Engineer: The target is the sulfur relay protein DsrC: MQKVIAGYTVDVTQEGYLVNQSQWNKDIASEIAKELGIEDLTPGHWKVIEFLQKDFAETGKIPTIRRVNKVGNIGTQELYALFPEGPLLKATKIGGLSKPVSCV

The starting minibinder is: SLEKSVKKILKKYGKKMKKFLKEIEGYDDEDADKEIKALEGVIYNHAKKKVKNGKPEEFLKEVEKQAEKVLGSYAKELAESPEEFEKFRKIMQ

Where do they meet?

Analyst: All structures and binding effects here are predictions, not experimental findings. Binder E77 lies against target I65, G86, P87 and L88, hydrogen bonding to the backbone of L88 and L89. Binder V42, S73 and Y74 gather around target Y80. Binder E25 and Y27 meet target R66, while binder D31, E35 and K76 reach target K70, T76 and S102, respectively.

Engineer: That is our template until something beats it. True or false: D31G+E35V+K76L would outperform it.

Analyst: False, it is predicted to underperform badly. Glycine loses the salt bridge to target K70, valine the hydrogen bond to target T76, and leucine the backbone bond to target S102. Any of these losses could matter.

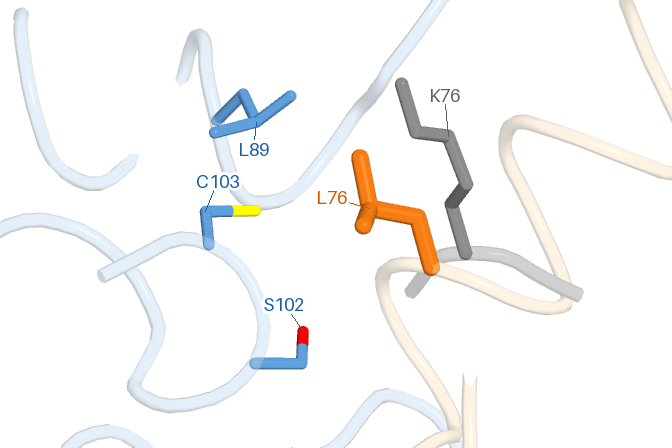
K76L near target L89, S102 and C103, with the old side chain gray, the new orange and the target blue. The close-ups each come from a single predicted structure, whose polar contacts are dashed; a bond that most other predictions lack is treated as absent in the text.

Engineer: Should I expect H46L+K76L+E77L to leave binding intact, or change it?

Analyst: Expect a change for the worse. Binder L77 still packs in place and gains a backbone bond to target I65, but cannot reproduce glutamate's hydrogen bonds to target L88 and L89. The other new leucines make no lasting contact.

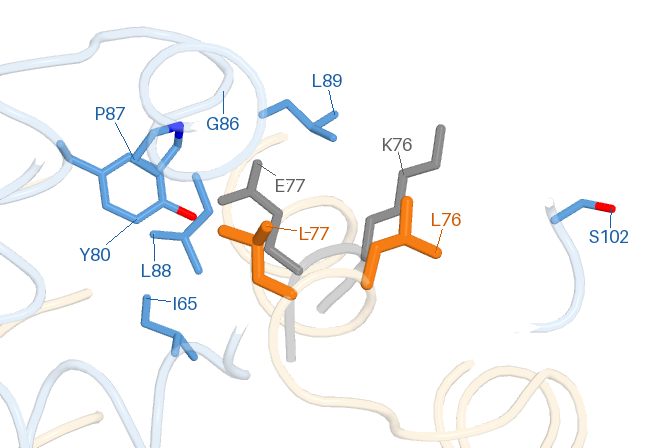
E77L and K76L with target I65, Y80, G86 to L89 and S102.

Engineer: Does the Y27Q+A38M+E80Y variant lose affinity?

Analyst: Yes, predicted affinity falls sharply, and no reliable bound arrangement emerges. Binder Y27 had rested against target R66, and methionine might crowd target T76 and Q77, but the cause is unresolved.

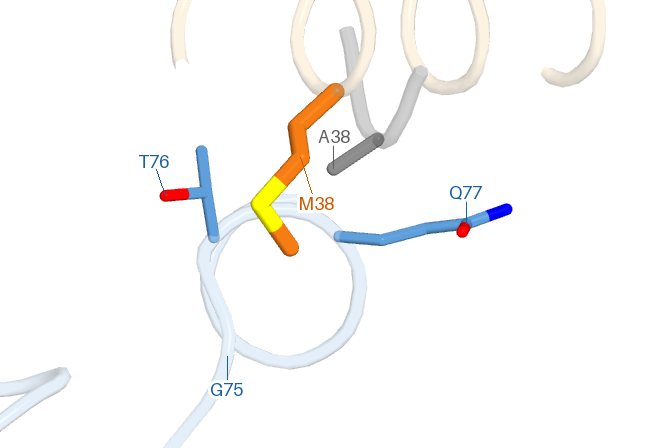
A38M beside target G75, T76 and Q77.

Engineer: True or false: A38D+S73Q+F88Y would outperform the template.

Analyst: False, they are predicted to roughly tie, so the template stays. Binder D38 gains a hydrogen bond to the backbone of target T76, perhaps offsetting those that S73Q gives up with target Y80 and G86. Binder Y88 makes no steady contact.

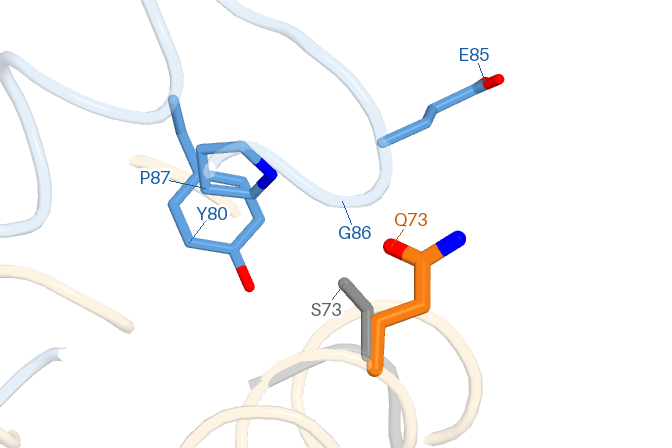
S73Q with target Y80, E85, G86 and P87.

Engineer: Would E25F+G41K+Y74R leave binding intact, or change it?

Analyst: Change it, much for the worse, with no dependable complex predicted. Binder Y74 had packed against target I65, T76 and Y80, a largely nonpolar patch that may suit arginine poorly, though the other swaps could contribute.

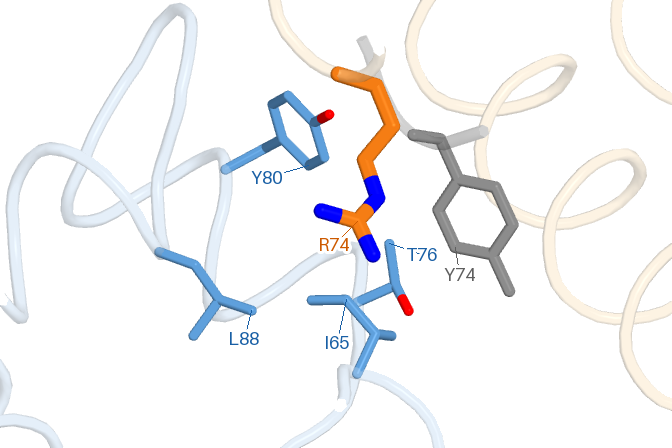
Y74R among target I65, T76, Y80 and L88.

Engineer: Does E77K+L78I+E80R lose affinity?

Analyst: Yes, the predicted loss is large, and the binder's placement becomes uncertain. Glutamate can accept hydrogen bonds from the backbone of target L88 and L89, whereas lysine's side chain cannot. That makes E77K a suspect, though it isn't isolated.

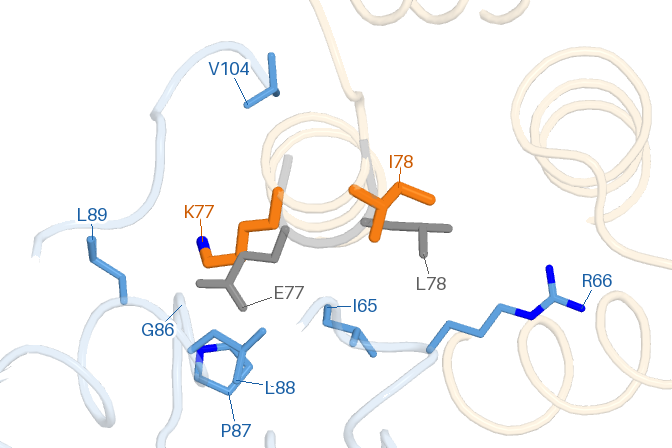
E77K and L78I with target I65, R66 and G86 to L89.

Engineer: True or false: E77V alone would outperform the template.

Analyst: False, it is predicted to fall far behind, without a trustworthy bound position. This single swap shows that binder position 77 matters. Short, branched valine probably lacks both the reach and the polar tip needed at target L88 and L89.

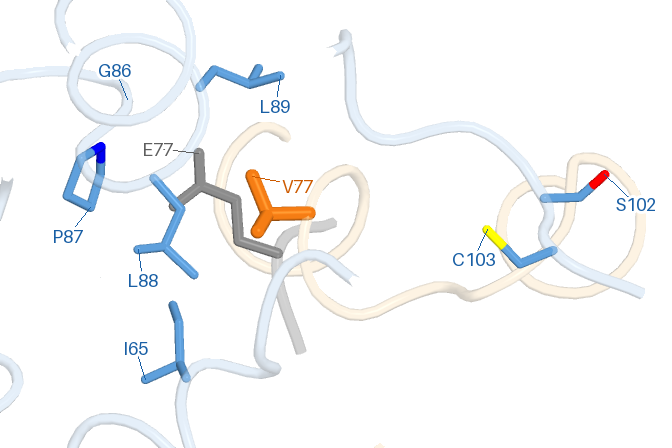
E77V with target I65, G86 to L89, S102 and C103.

Engineer: Should I expect A79T to leave binding intact, or change it?

Analyst: Expect a change for the better, so A79T enters the template. In this binder loop, alanine only grazed target S102 and threonine holds no steady contact, so the contacts don't explain the gain.

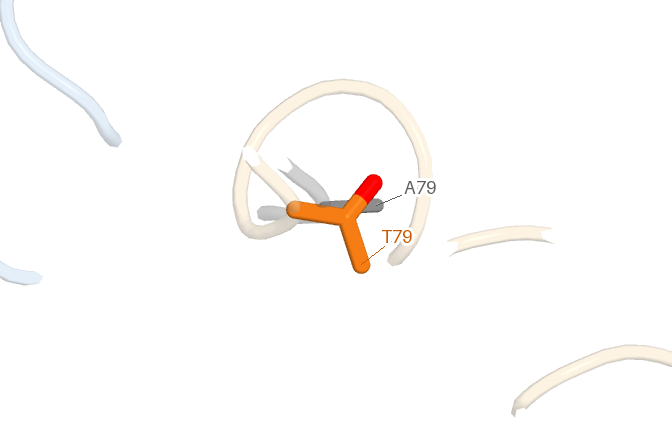
A79T, with no target residue close enough to draw.

Engineer: Does Y13P+D31E+G41A lose affinity?

Analyst: No, it gains predicted affinity, and all three swaps carry forward. Binder E31 forms salt bridges with target R66 and K70, where the shorter aspartate reached only K70. Binder P13 is off the interface, and A41 just brushes target Q77. Elsewhere, binder H46 gains a bond to target E85's backbone, while binder K69 loses its bridge to that residue. Glutamate's reach plausibly helps, but cannot take sole credit.

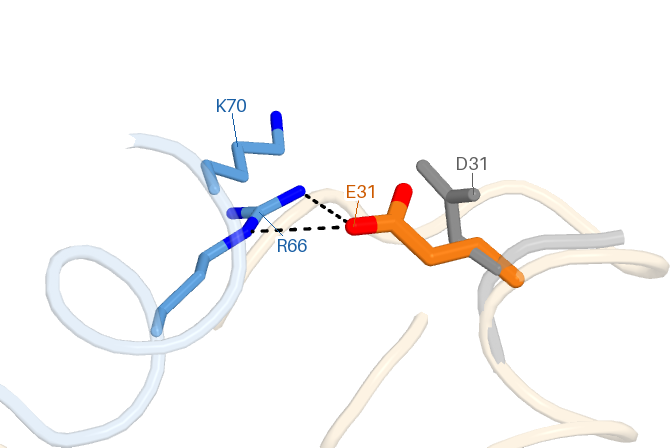
D31E beside target R66 and K70.

Engineer: True or false: K69E+G72V+S73Q would outperform this template.

Analyst: True, it is predicted to bind better and becomes the template. Binder Q73 trades a hydrogen bond to target Y80 for packing against target G86, while binder E69 and V72 make no stable contact. S73Q also appeared in the earlier tie, so the gain may depend on its companions.

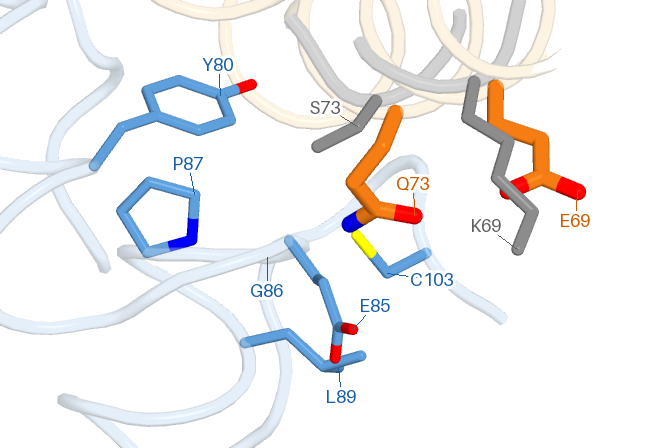
S73Q and K69E with target Y80, E85, G86 and P87.

Engineer: Would L39F+K50Y+S81P preserve binding, or change it?

Analyst: Predicted binding gets far worse. Phenylalanine adds packing against target T76 and Y80, but K50Y removes a salt bridge to target E85, and S81P a backbone bond to target S102. Those polar links may outweigh the added packing.

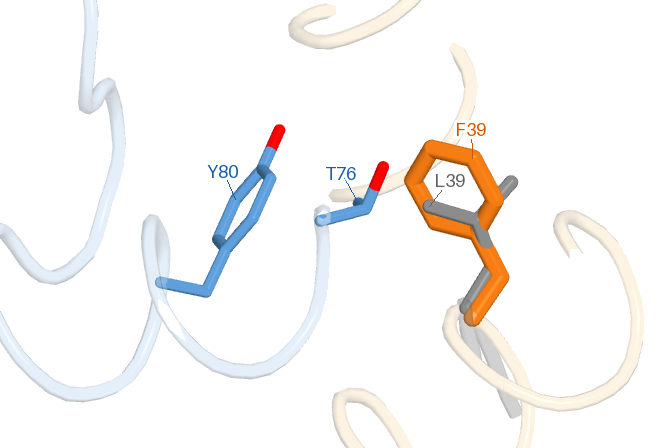
L39F beside target T76 and Y80.

Engineer: Does Y74L+E77M+E80K lose affinity?

Analyst: Yes, a great deal in the prediction. Binder L74 keeps target I65 but loses target T76. Methionine packs in glutamate's place without its hydrogen bonds to target L88 and L89, again suggesting that nonpolar contact is no substitute. Binder K80 still rests against target T64.

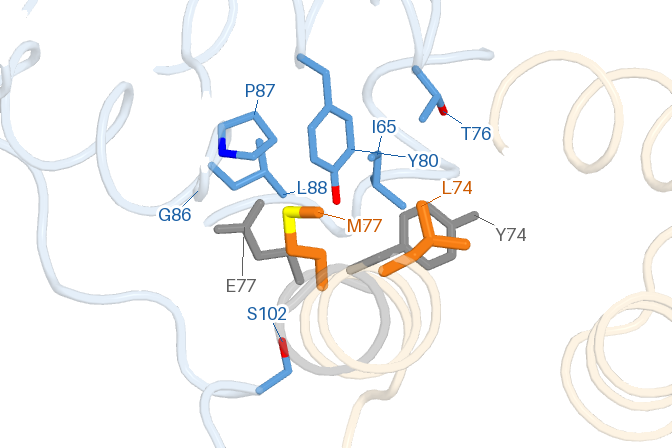
E77M and Y74L with target I65, T76, Y80, P87 and L88.

Engineer: True or false: E25W+Q73K+K76T would beat the template.

Analyst: False, its modelled binding is far weaker. Binder W25 and T76 make backbone bonds to target R66 and S102, but K73 gives up the packing at target G86. Binder V70, E77 and S81 also lose contacts, suggesting a wider loosening.

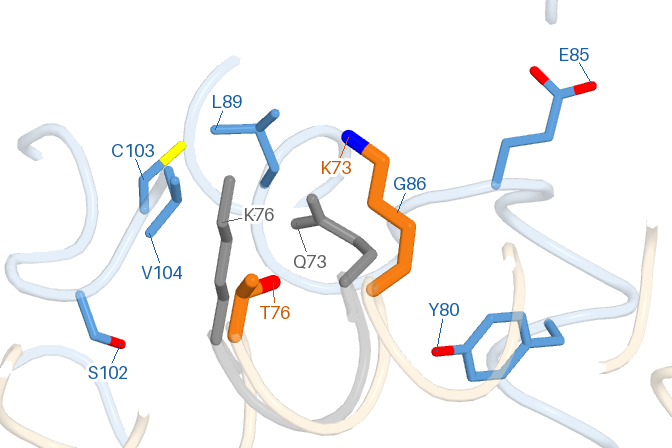
Q73K and K76T with target Y80, E85, G86 and S102.

Engineer: Should I expect L78Y to leave binding intact, or change it?

Analyst: Expect a large change for the worse. Tyrosine keeps target R66 and adds target I65, yet binder T79 and S81 lose hydrogen bonds to target S102, and binder V70 slips off target Y80. The bulkier ring may displace the adjoining loop.

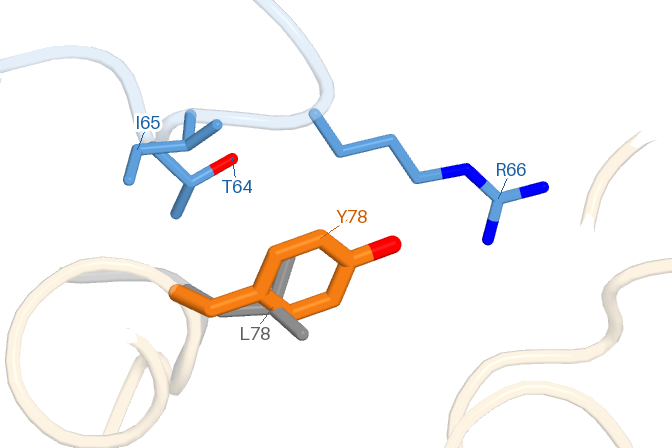
L78Y beside target T64, I65 and R66.

Engineer: Does G26E+E35Y+K76Q lose affinity?

Analyst: Yes, computed affinity drops steeply, with no convincing complex to inspect. Binder E35 had hydrogen bonded to target T76, and binder K76 had leaned on target S102. Losing either, or the flexible loop glycine, could contribute.

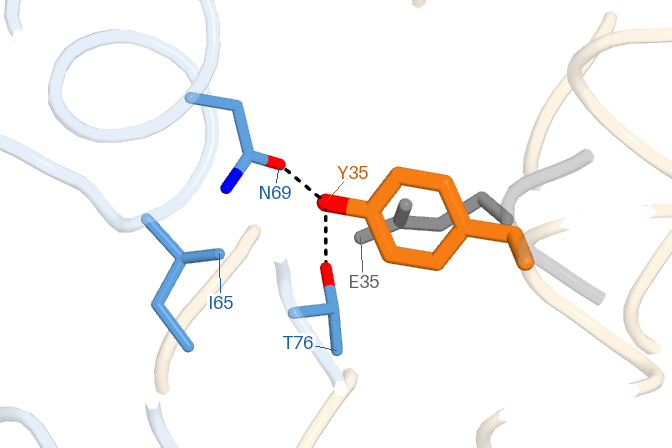
E35Y with target I65, N69 and T76.

Engineer: True or false: V70N+T79Q+P82N would outperform the template.

Analyst: False, it is expected to do far worse. Polar N70 on the binder loses valine's packing against target Y80, and binder Q79 retains only its backbone bond to target S102. Binder N82 merely skims the target, while H46 and S81 lose their hydrogen bonds, so both patches seem to loosen.

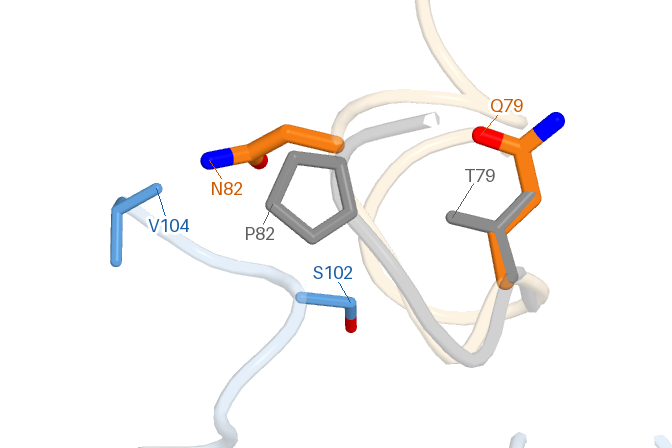
T79Q and P82N near target S102 and V104.

Engineer: Would V42I leave binding intact, or change it?

Analyst: Leave it about intact, as modelled, and the template keeps valine. Isoleucine holds target Q77 and Y80 and adds target T76, while binder V70 loses target Y80. There seems to be room for an extra carbon, with little benefit.

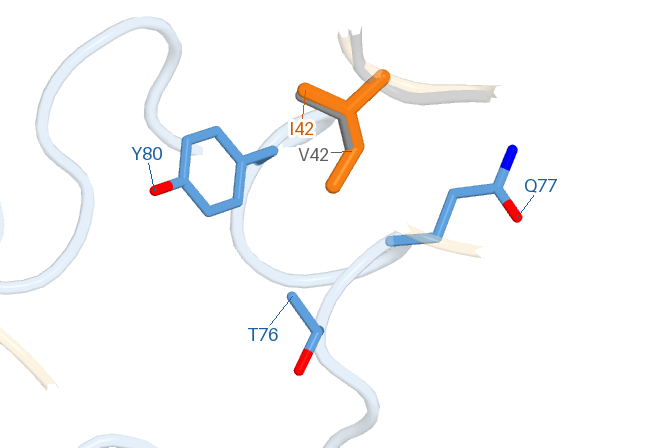
V42I beside target T76, Q77 and Y80.

Engineer: Does E25K+H46R+E80D lose affinity?

Analyst: Yes, the predicted drop is large. Binder H46 had nestled against target Y80, P84 and E85 and bonded to E85's backbone, whereas arginine hardly engages. The shorter binder D80 loses packing at target T64, while K25 keeps the backbone bond to target R66. The swaps' effects can't be separated.

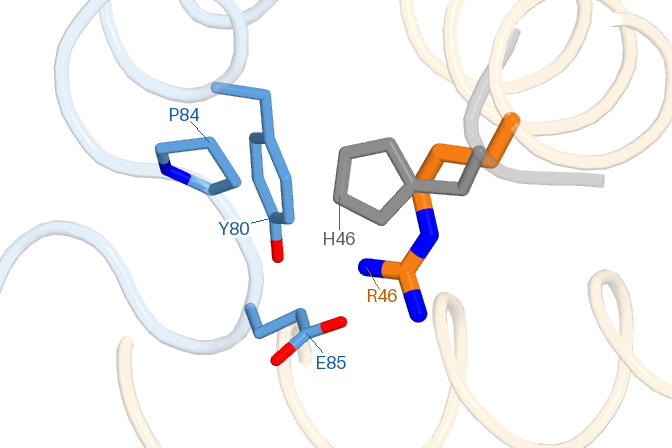
H46R with target Y80, P84 and E85.

Engineer: Which design is best overall?

Analyst: The template carrying Y13P+D31E+G41A+K69E+G72V+S73Q+A79T, predicted to bind far better than the start: SLEKSVKKILKKPGKKMKKFLKEIEGYDDEEADKEIKALEAVIYNHAKKKVKNGKPEEFLKEVEKQAEEVLVQYAKELTESPEEFEKFRKIMQ

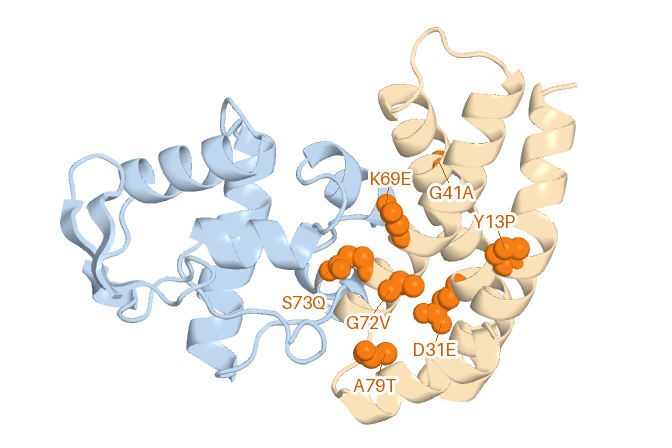
The final complex, with the target pale blue, the binder pale orange and side chains that differ from the start as orange spheres.

Engineer: What does this target want from a binder?

Analyst: The predictions most clearly favor glutamate at binder position 77, bonding to the backbone of target L88 and L89, and leucine over tyrosine at binder position 78. Valine or isoleucine suits binder position 42.

With less certainty, since those swaps came in groups, they favor aromatic Y74, nonpolar V70 and the H46 ring on the binder around target Y80. They also favor matched polar partners: binder E31 for target R66 and K70, binder K50 for target E85, binder E35 for target T76, and the binder's T79 and S81 loop for target S102.

They argue against nonpolar or positive side chains at binder position 77, and against added bulk that gains packing at the expense of these hydrogen bonds and salt bridges.